Shaping a minibinder against an anti-sigma factor antagonist

A lone tyrosine stands in a loop at the binding site of this target, an anti-sigma factor antagonist from an Ignavibacteria bacterium. The rest of the site mixes hydrophobic side chains with polar ones, including two arginines. The binder is a 67-residue miniprotein that meets it with two helices.

Target sequence: MTENEQITERLVDETLIVALSGQFTGGEESEAFQTVLQRALVNGSKTVVVDLERVAYINSSFIGGLLAAHTSISRKGGAIVLCNVPEALQQILHVTRLDNVFDSYSSVDEALDAHNNDQ

Starting binder: SKSAEKKAELKKIIKEHQKIFQKLLKKLKTTDDEEEIAKLLKEIPKLLKLMFDAPQEILKAEKKQDQ

The predicted pose of the binder on its target:
């Protein structure tokens, strides 16, 4: 399960919502997040929505792990998407063109509407 | 100033590596070869360290005023 309050999970139908808070820089918190993503991959989740509203900082180790998980999930027909991306992080994603890799939405509800629902 | 000159240099480095990075990302999306996927996932983080971490340090330094 997630290690502490930095990561919360909520399942809505076949979509896993993962809310992150604080800093993710490759330590135990990032390993806990990777465990959540691996569980979603094994369970065949269609979509993982990563909510970044309360994230203060992430680094290249976190992004590299996210990209690897995205690649694995995408090969199985799933998706990892972002929402509530803080402005500072949006600037970095834009400069690196990672905004072409990850779809992002302005809220969890918009992400759910876009990717929800094999009813 | 020194900070503005450092920021300009960093943007140039990022732009120079961005073409390589985009080619690797495109190949990652299109290849079915598991060995190639593994190789790409080893190489991409090296570029990310230059392109992702360095810009964040620049933005952090700009928010700190001298003094």
């Amino acid at each position: 399960m997630t290690e502490n309050e930095q990561i919360t999970e909520r399942l809505v139908d076949e979509t896993l919502i993962v809310a992150l808070s604080g800093q993710f820089t490759g330590g135990e918190e990032s390993e806990a997040f990777q465990t959540v993503l691996q569980r979603a991959l094994v369970n065949g989740s269609k979509t993982v929505v990563v909510d970044l509203e309360r994230v203060a900082y992430i680094n290249s180790s976190f992004i590299g792990g996210l990209l690897a998980a995205h690649t694995s999930i995408s090969r199985k027909g799933g998706a990892i998407v972002l929402c509530n991306v803080p402005e500072a992080l949006q600037q970095i994603l834009h400069v690196t063109r990672l905004d072409n890799v990850f779809d992002s939405y302005s809220s969890v509800d918009e992400a759910l509407d876009a990717h929800n629902n094999d009813q | 100033s020194k900070s503005a000159e450092k920021k300009a240099e960093l943007k140039k480095i990022i732009k120079e590596h961005q073409k390589i990075f985009q080619k690797l990302l495109k190949k990652l999306k299109t290849t079915d070869d598991e060995e190639e996927i593994a190789k790409l996932l080893k190489e991409i983080p090296k570029l990310l360290k230059l392109m992702f971490d360095a810009p964040q340090e620049i933005l952090k330094a700009e928010k700190k005023q001298d003094q």

All structures and binding effects described here are computed, not measured. Each step mutates the best design so far and is judged against it.

Step 1. What happens to binding when the binder carries phenylalanine in place of Ile37 and tyrosine in place of Phe52? On the second helix, Ile37 touches the target's Arg75, while Phe52 nestles among Ile58, Asn59, Ser60, Ile63, Leu89 and Ile92. Result: Binding probably deteriorates, and both mutations are dropped. The variant has no reliably modelled position on the target. Either larger side chain might crowd the interface, but this step cannot separate them.

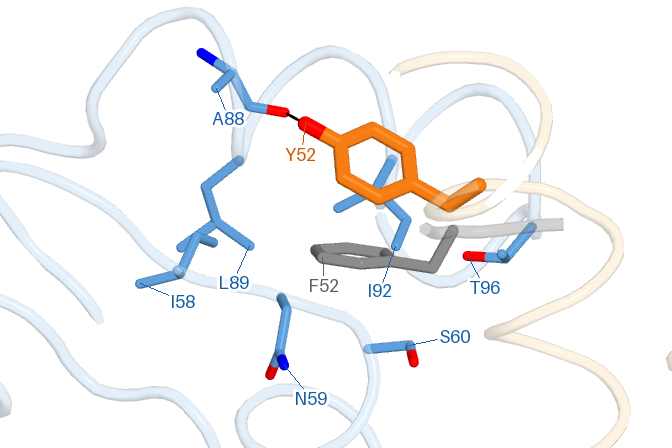
Tyrosine in place of Phe52 near the target's Ile58, Leu89 and Ile92, with the old side chain gray, the new one orange and target residues blue. Dashes in these pictures mark polar contacts in a single prediction; the text counts only contacts that most of the models share.

Step 2. True or false: methionine in place of the binder's Asp53 strengthens binding. This second-helix aspartate hydrogen bonds to both the side chain and backbone of the target's Ser60. Result: False; predicted binding gets weaker, so Asp53 stays. How the variant docks is uncertain, but methionine is a poor hydrogen-bond partner and probably cannot replace those links.

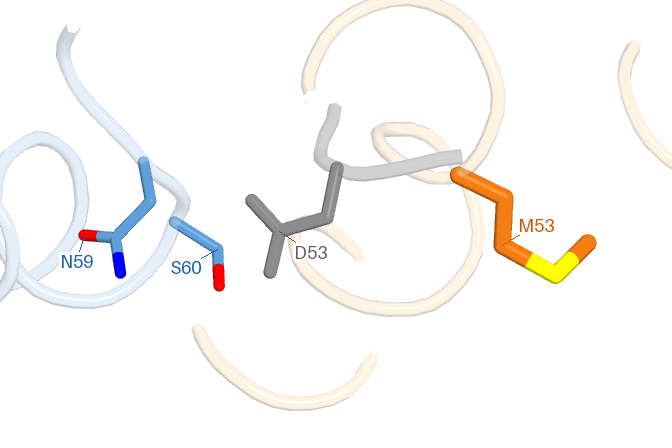
Methionine in place of Asp53, overlaid on the earlier design's pose beside the target's Asn59 and Ser60.

Step 3. Might the variant with serine in place of Asp53, the same partner of the target's Ser60, be expected to bind more poorly? Result: Yes, poorer binding is expected, and the mutation is discarded. Again no trustworthy arrangement emerges. Since a polar replacement fares badly too, the position may need aspartate's reach or charge.

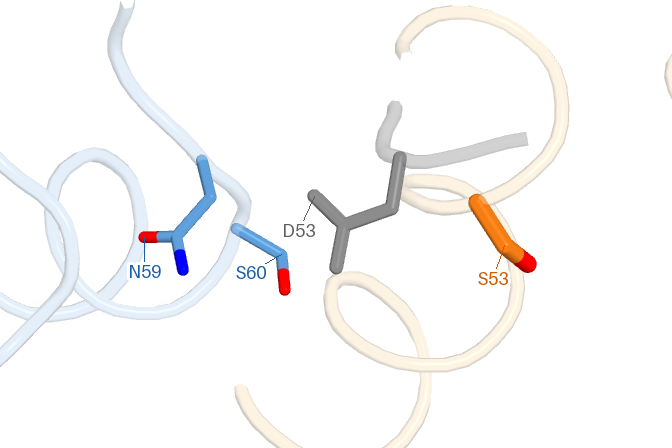
Serine in place of Asp53, overlaid on the earlier design's pose near the target's Asn59 and Ser60.

Step 4. Compared with the best design so far, does isoleucine in place of Lys49 improve binding? This second-helix lysine only grazes the target's Ser60. Result: No, predicted binding is on a par, and Lys49 remains. Isoleucine makes just as little contact, which suggests that the position is too peripheral to benefit from a hydrophobic side chain.

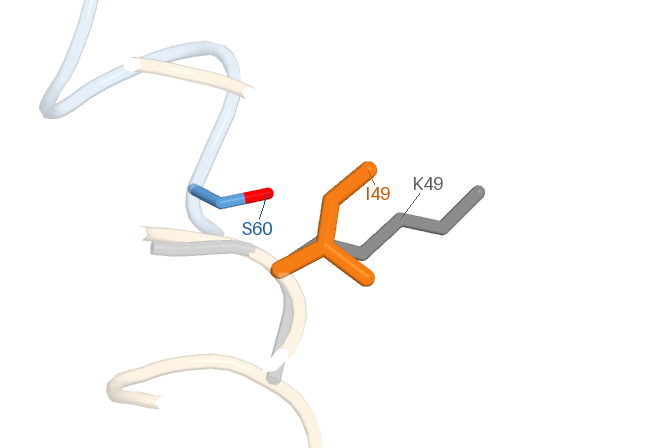
Isoleucine in place of Lys49, with the target's Ser60.

Step 5. What's the binding verdict on glutamate in place of Pro45? The proline lies within the binder's second helix and has no lasting contact with the target. Result: Favorable: stronger binding is predicted, and Glu45 is carried forward. It hydrogen bonds to the target's Ser61, while the binder's Gln18 gains a bond to the Thr96 backbone. Removing proline may also steady the helix, since proline lacks the backbone hydrogen that helical bonding uses.

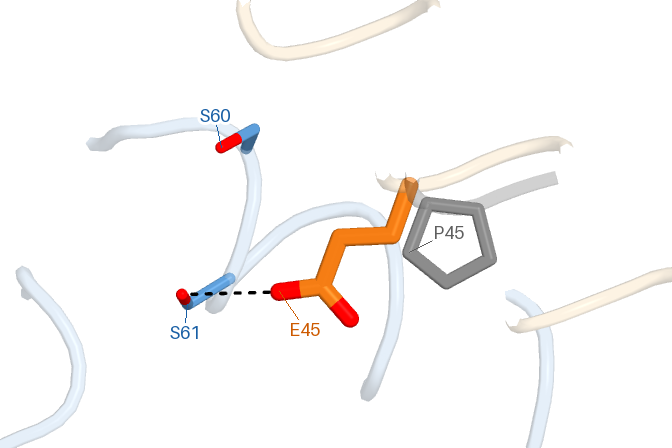
Glutamate in place of Pro45, near the target's Ser60 and Ser61.

Step 6. Do isoleucine in place of Leu48 and histidine in place of Pro55 make this a weaker binder? Both lie on the second helix, where Leu48 rests against the target's Ser60 and Ile63 and Pro55 has no regular partner. Result: Not weaker; stronger, in fact, by prediction, and both are kept. Ile48 retains leucine's contacts, and His55 reaches the target's Val95.  The binder's Gln18 now hydrogen bonds to Arg97 and the Val95 backbone, and its Phe21 meets Arg97. Meanwhile, Gln18 and Gln22 lose their bonds to the Thr96 backbone, and Glu45 loses its bond to Ser61. The added contact and the removal of another helical proline could both help, but neither mutation can be credited alone.

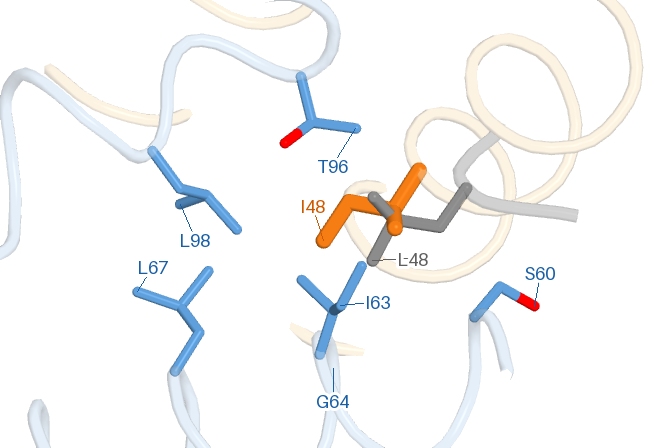
Isoleucine in place of Leu48, among the target's Ser60, Ile63, Leu67 and Leu98.

Step 7. What happens to binding with glutamate in place of Thr31? From the loop between the binder's helices, this threonine hydrogen bonds through its backbone to the target's Arg75. Result: Binding probably stays level, and Thr31 is retained. Glutamate makes the same backbone bond and adds no salt bridge, so the side chain seems to matter little.

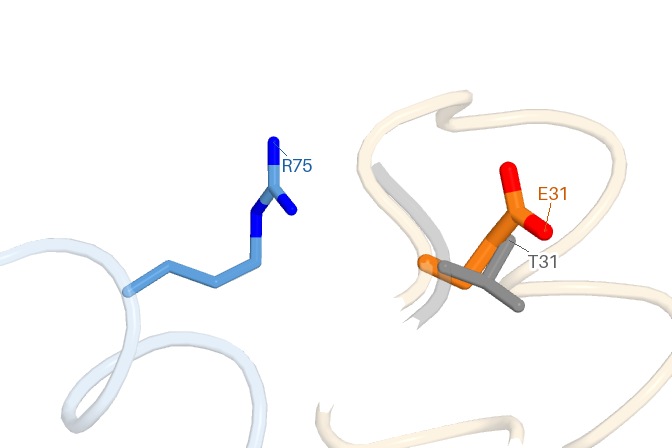
Glutamate in place of Thr31, beside the target's Arg75.

Step 8. True or false: arginine in place of Lys49, which just brushes the target's Ser60, strengthens binding. Result: False; computed binding is essentially unchanged, and lysine stays. Arginine lies more closely against Ser60 but forms no hydrogen bond with it. A little extra contact at this margin apparently counts for little.

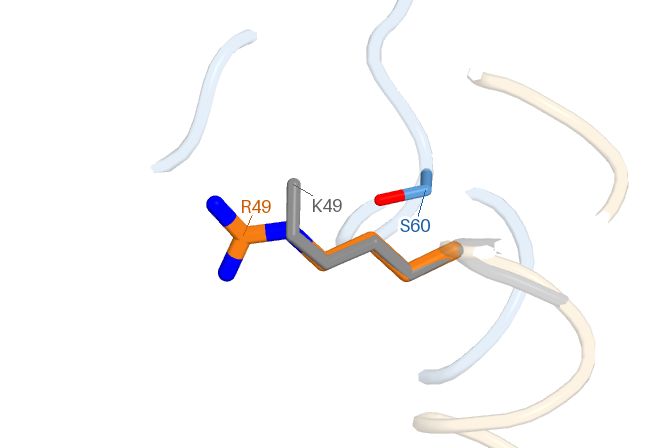
Arginine in place of Lys49, next to the target's Ser60.

Step 9. Might threonine in place of Gln18 be expected to give poorer binding? From the binder's first helix, the glutamine lies against the target's Arg97 and hydrogen bonds to it and to the Val95 backbone. Result: Yes, poorer binding is expected, so Gln18 is preserved. Threonine still touches Arg97 but makes neither bond, and the binder's Phe21 shifts from Arg97 to Thr96. The shorter side chain probably cannot span the gap that glutamine's amide bridges.

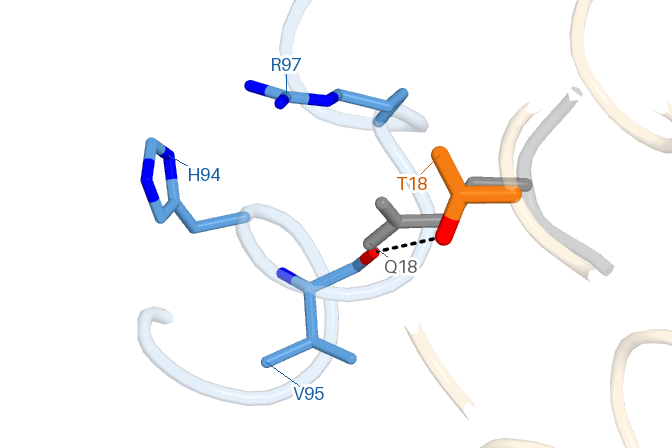
Threonine in place of Gln18, facing the target's His94, Val95 and Arg97.

Step 10. Does the version with glutamate in place of Lys49 and isoleucine in place of Met51 bind better than the best design so far? Lys49 skims the target's Ser60, and Met51, also on the second helix, leans on Thr96. Result: No, predicted binding declines, and neither mutation is kept. Glu49 contacts Ser60 and Ile51 touches both Val95 and Thr96, while the binder's Thr31 loses its backbone bond to Arg75. The charge reversal or isoleucine's branching near the backbone could be responsible; the contacts do not settle which.

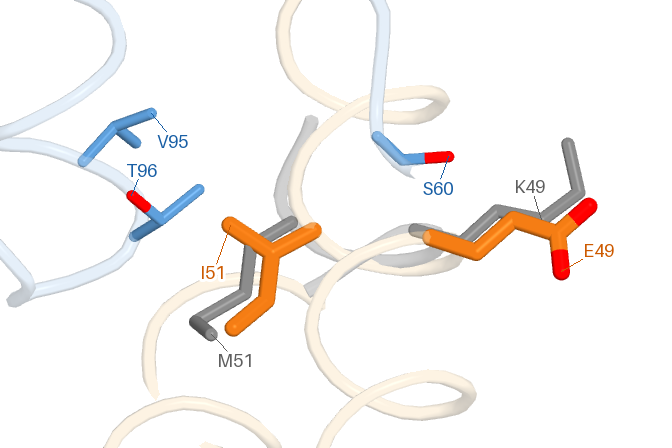
Isoleucine in place of Met51 and glutamate in place of Lys49, with the target's Ser60, Val95 and Thr96.

Step 11. What's the binding verdict on valine in place of Ile48, which sits against the target's Ser60 and Ile63? Result: Unfavorable: weaker binding is predicted, and Ile48 stays. Valine keeps both partners and also touches Thr96, so lost contacts do not explain the decline. With one carbon fewer, it may fill this largely hydrophobic space less snugly.

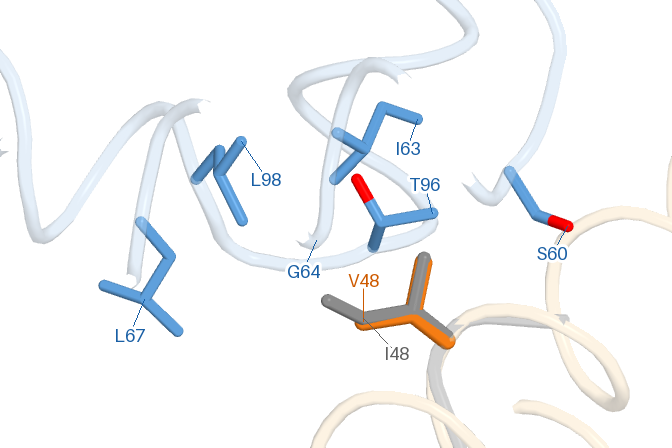
Valine in place of Ile48, surrounded by the target's Ser60, Ile63, Thr96 and Leu98.

Step 12. Does aspartate in place of Gln22 make this a weaker binder? By now this first-helix glutamine has only glancing contact with the target's Arg97 and Asn100. Result: Not weaker; the prediction is stronger binding, and Asp22 is adopted. It forms a salt bridge with Arg97. That pairing of opposite charges probably outweighs two losses, the binder's Gln18 bond to Arg97 and its Phe52 contact with Ile63.

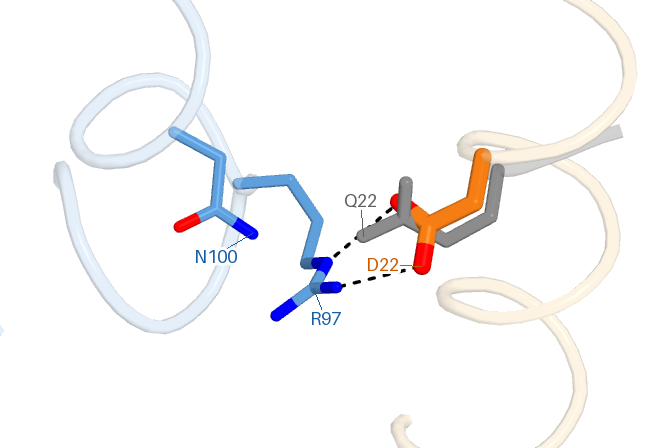
Aspartate in place of Gln22, near the target's Arg97 and Asn100.

Step 13. What happens to binding with glutamine in place of Phe21? This first-helix ring presses against the target's Leu67, Arg97 and Val101. Result: Binding probably improves, and Gln21 joins the best design so far. It keeps the Arg97 contact and hydrogen bonds to the Thr96 backbone, which phenylalanine's ring cannot do. The binder's Leu25 gains contact with Arg97 and Leu98, and its Leu28 with Leu67, suggesting that removing the ring lets the helix settle closer.

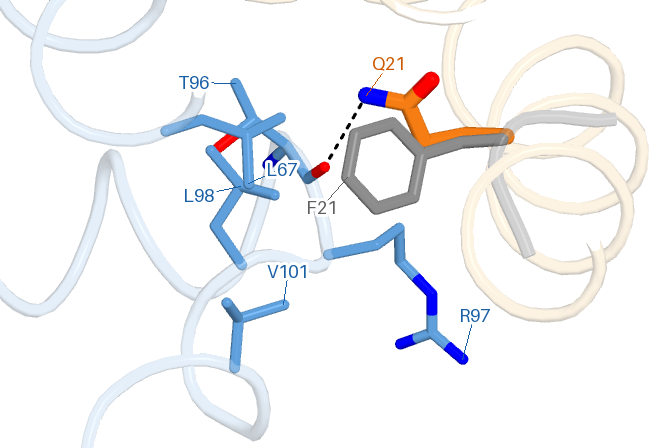
Glutamine in place of Phe21, with the target's Leu67, Thr96, Arg97 and Val101.

Step 14. True or false: leucine in place of Met51, the binder residue resting on the target's Thr96, strengthens binding. Result: False; modelled binding is essentially unchanged, so methionine remains. Leucine touches both Val95 and Thr96, but the binder's Ile14 loses Val95. One hydrophobic contact seems to be traded for another.

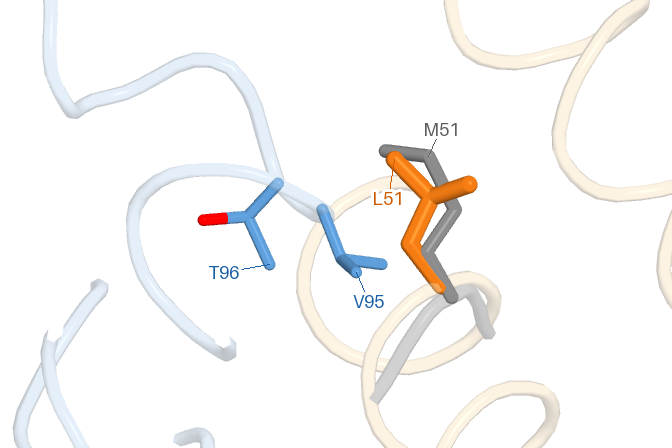
Leucine in place of Met51, beside the target's Val95 and Thr96.

Step 15. Might tyrosine in place of Phe52, this time by itself, be expected to give poorer binding? The phenylalanine now contacts the target's Ile58, Asn59, Ser60 and Ile92. Result: No; predicted binding is similar, and Phe52 stays. Tyrosine hydrogen bonds to Tyr57 and the Ile58 backbone while still touching Asn59, Ser60 and Ile92. The new bonds may only repay the cost of taking its hydroxyl out of water. This casts suspicion on Phe37 in step 1, although the binder has changed since then.

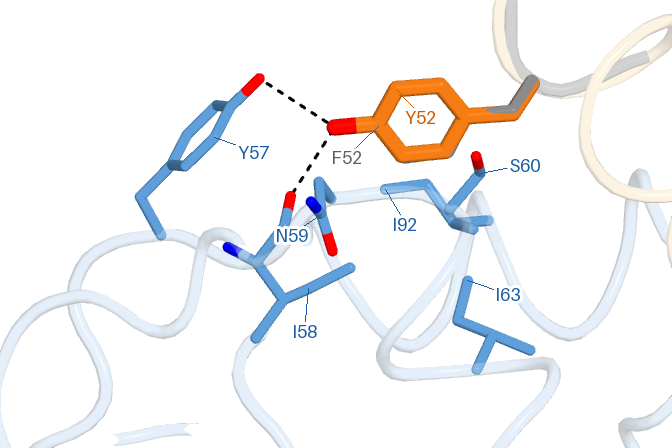
Tyrosine in place of Phe52, near the target's Tyr57, Ile58, Asn59 and Ile92.

Step 16. Compared with the best design so far, does serine in place of Ile37 improve binding? The isoleucine lies alongside the target's Arg75. Result: No, expected binding is on a par, and Ile37 is retained. Serine hydrogen bonds to Arg75, and the binder's Phe52 regains Ile63. However, its Glu34 loses a salt bridge with Arg75 and its Leu25 loses Val101, so gains and losses plausibly cancel.

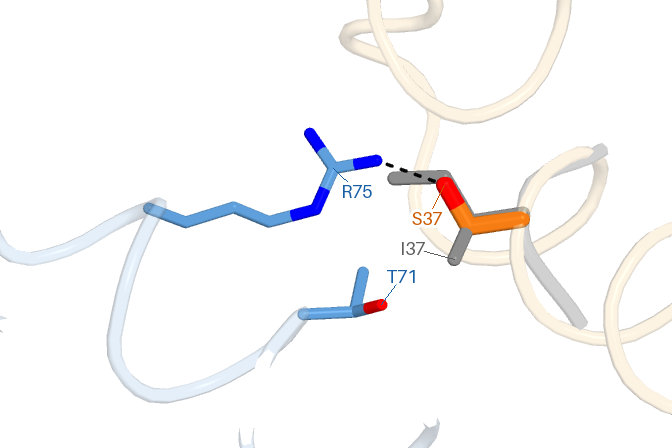
Serine in place of Ile37, with the target's Thr71 and Arg75.

Step 17. What's the binding verdict on glutamate in place of Asp32? This binder loop residue holds the target's Arg75 through a backbone hydrogen bond and a salt bridge. Result: Indifferent: no real change is predicted, and Asp32 stays. Glutamate keeps the backbone bond but not the bridge, which may be worth little if it lies exposed to water.

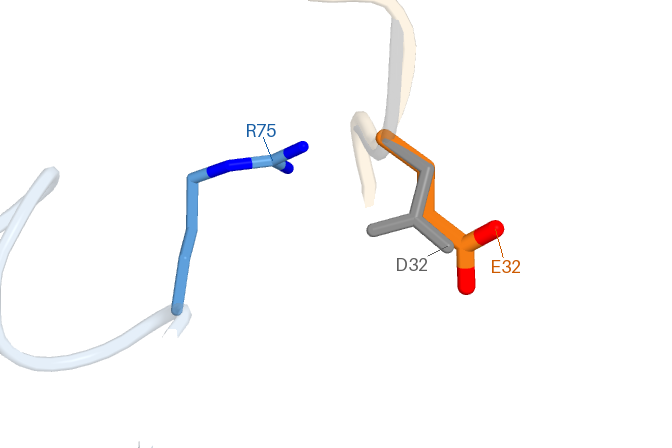
Glutamate in place of Asp32, next to the target's Arg75.

The best design overall comes from step 13. It carries Gln21, Asp22, Glu45, Ile48 and His55, has a confidently modelled interface, and is predicted to bind far better than the starting design.

Final binder: SKSAEKKAELKKIIKEHQKIQDKLLKKLKTTDDEEEIAKLLKEIEKLIKLMFDAHQEILKAEKKQDQ

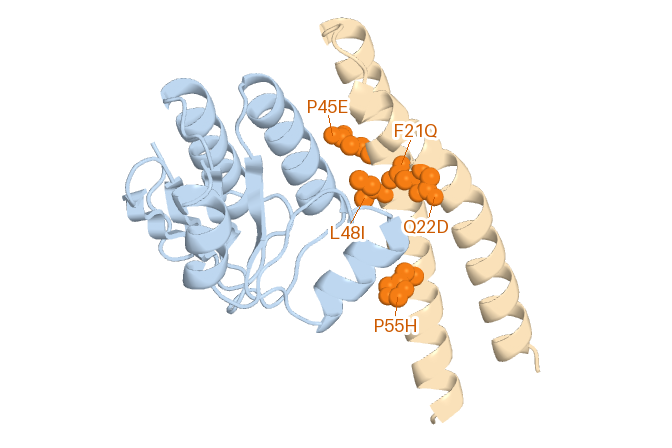
The whole final complex, with the target pale blue, the binder pale orange and the side chains that differ from the start as orange spheres.

What does this target want from a binder? The predictions favor a hydrophobic core bordered by well-placed polar groups. The binder's Leu25, Leu28, Leu41, Ile44 and Ile48 cover the target surface formed by Ile63, Leu67, Leu98 and Val101. Position 48 does better with isoleucine than with the smaller valine. An aromatic ring at binder position 52, phenylalanine or tyrosine, fits beside the target's Ile92, while Ile14, His55 and methionine or leucine at 51 cover Val95 and Thr96.

On the first helix, the predictions favor glutamines at 18 and 21 to reach the target's backbone at Val95 and Thr96, and aspartate at 22 to pair with Arg97. The binder's Asp32, Glu34 and Ile37 engage the target's Arg75, where none of the single mutations brings a predicted gain.

The computed results argue against shortening binder residues 18 or 48, keeping phenylalanine at 21, or leaving prolines in the second helix, though Pro55 is only replaced alongside another mutation. They also discourage combining Phe37 with Tyr52, or Glu49 with Ile51. Asp53 appears worth keeping, since both replacements weaken the starting design's predicted binding, although it is not among the final design's main contacts.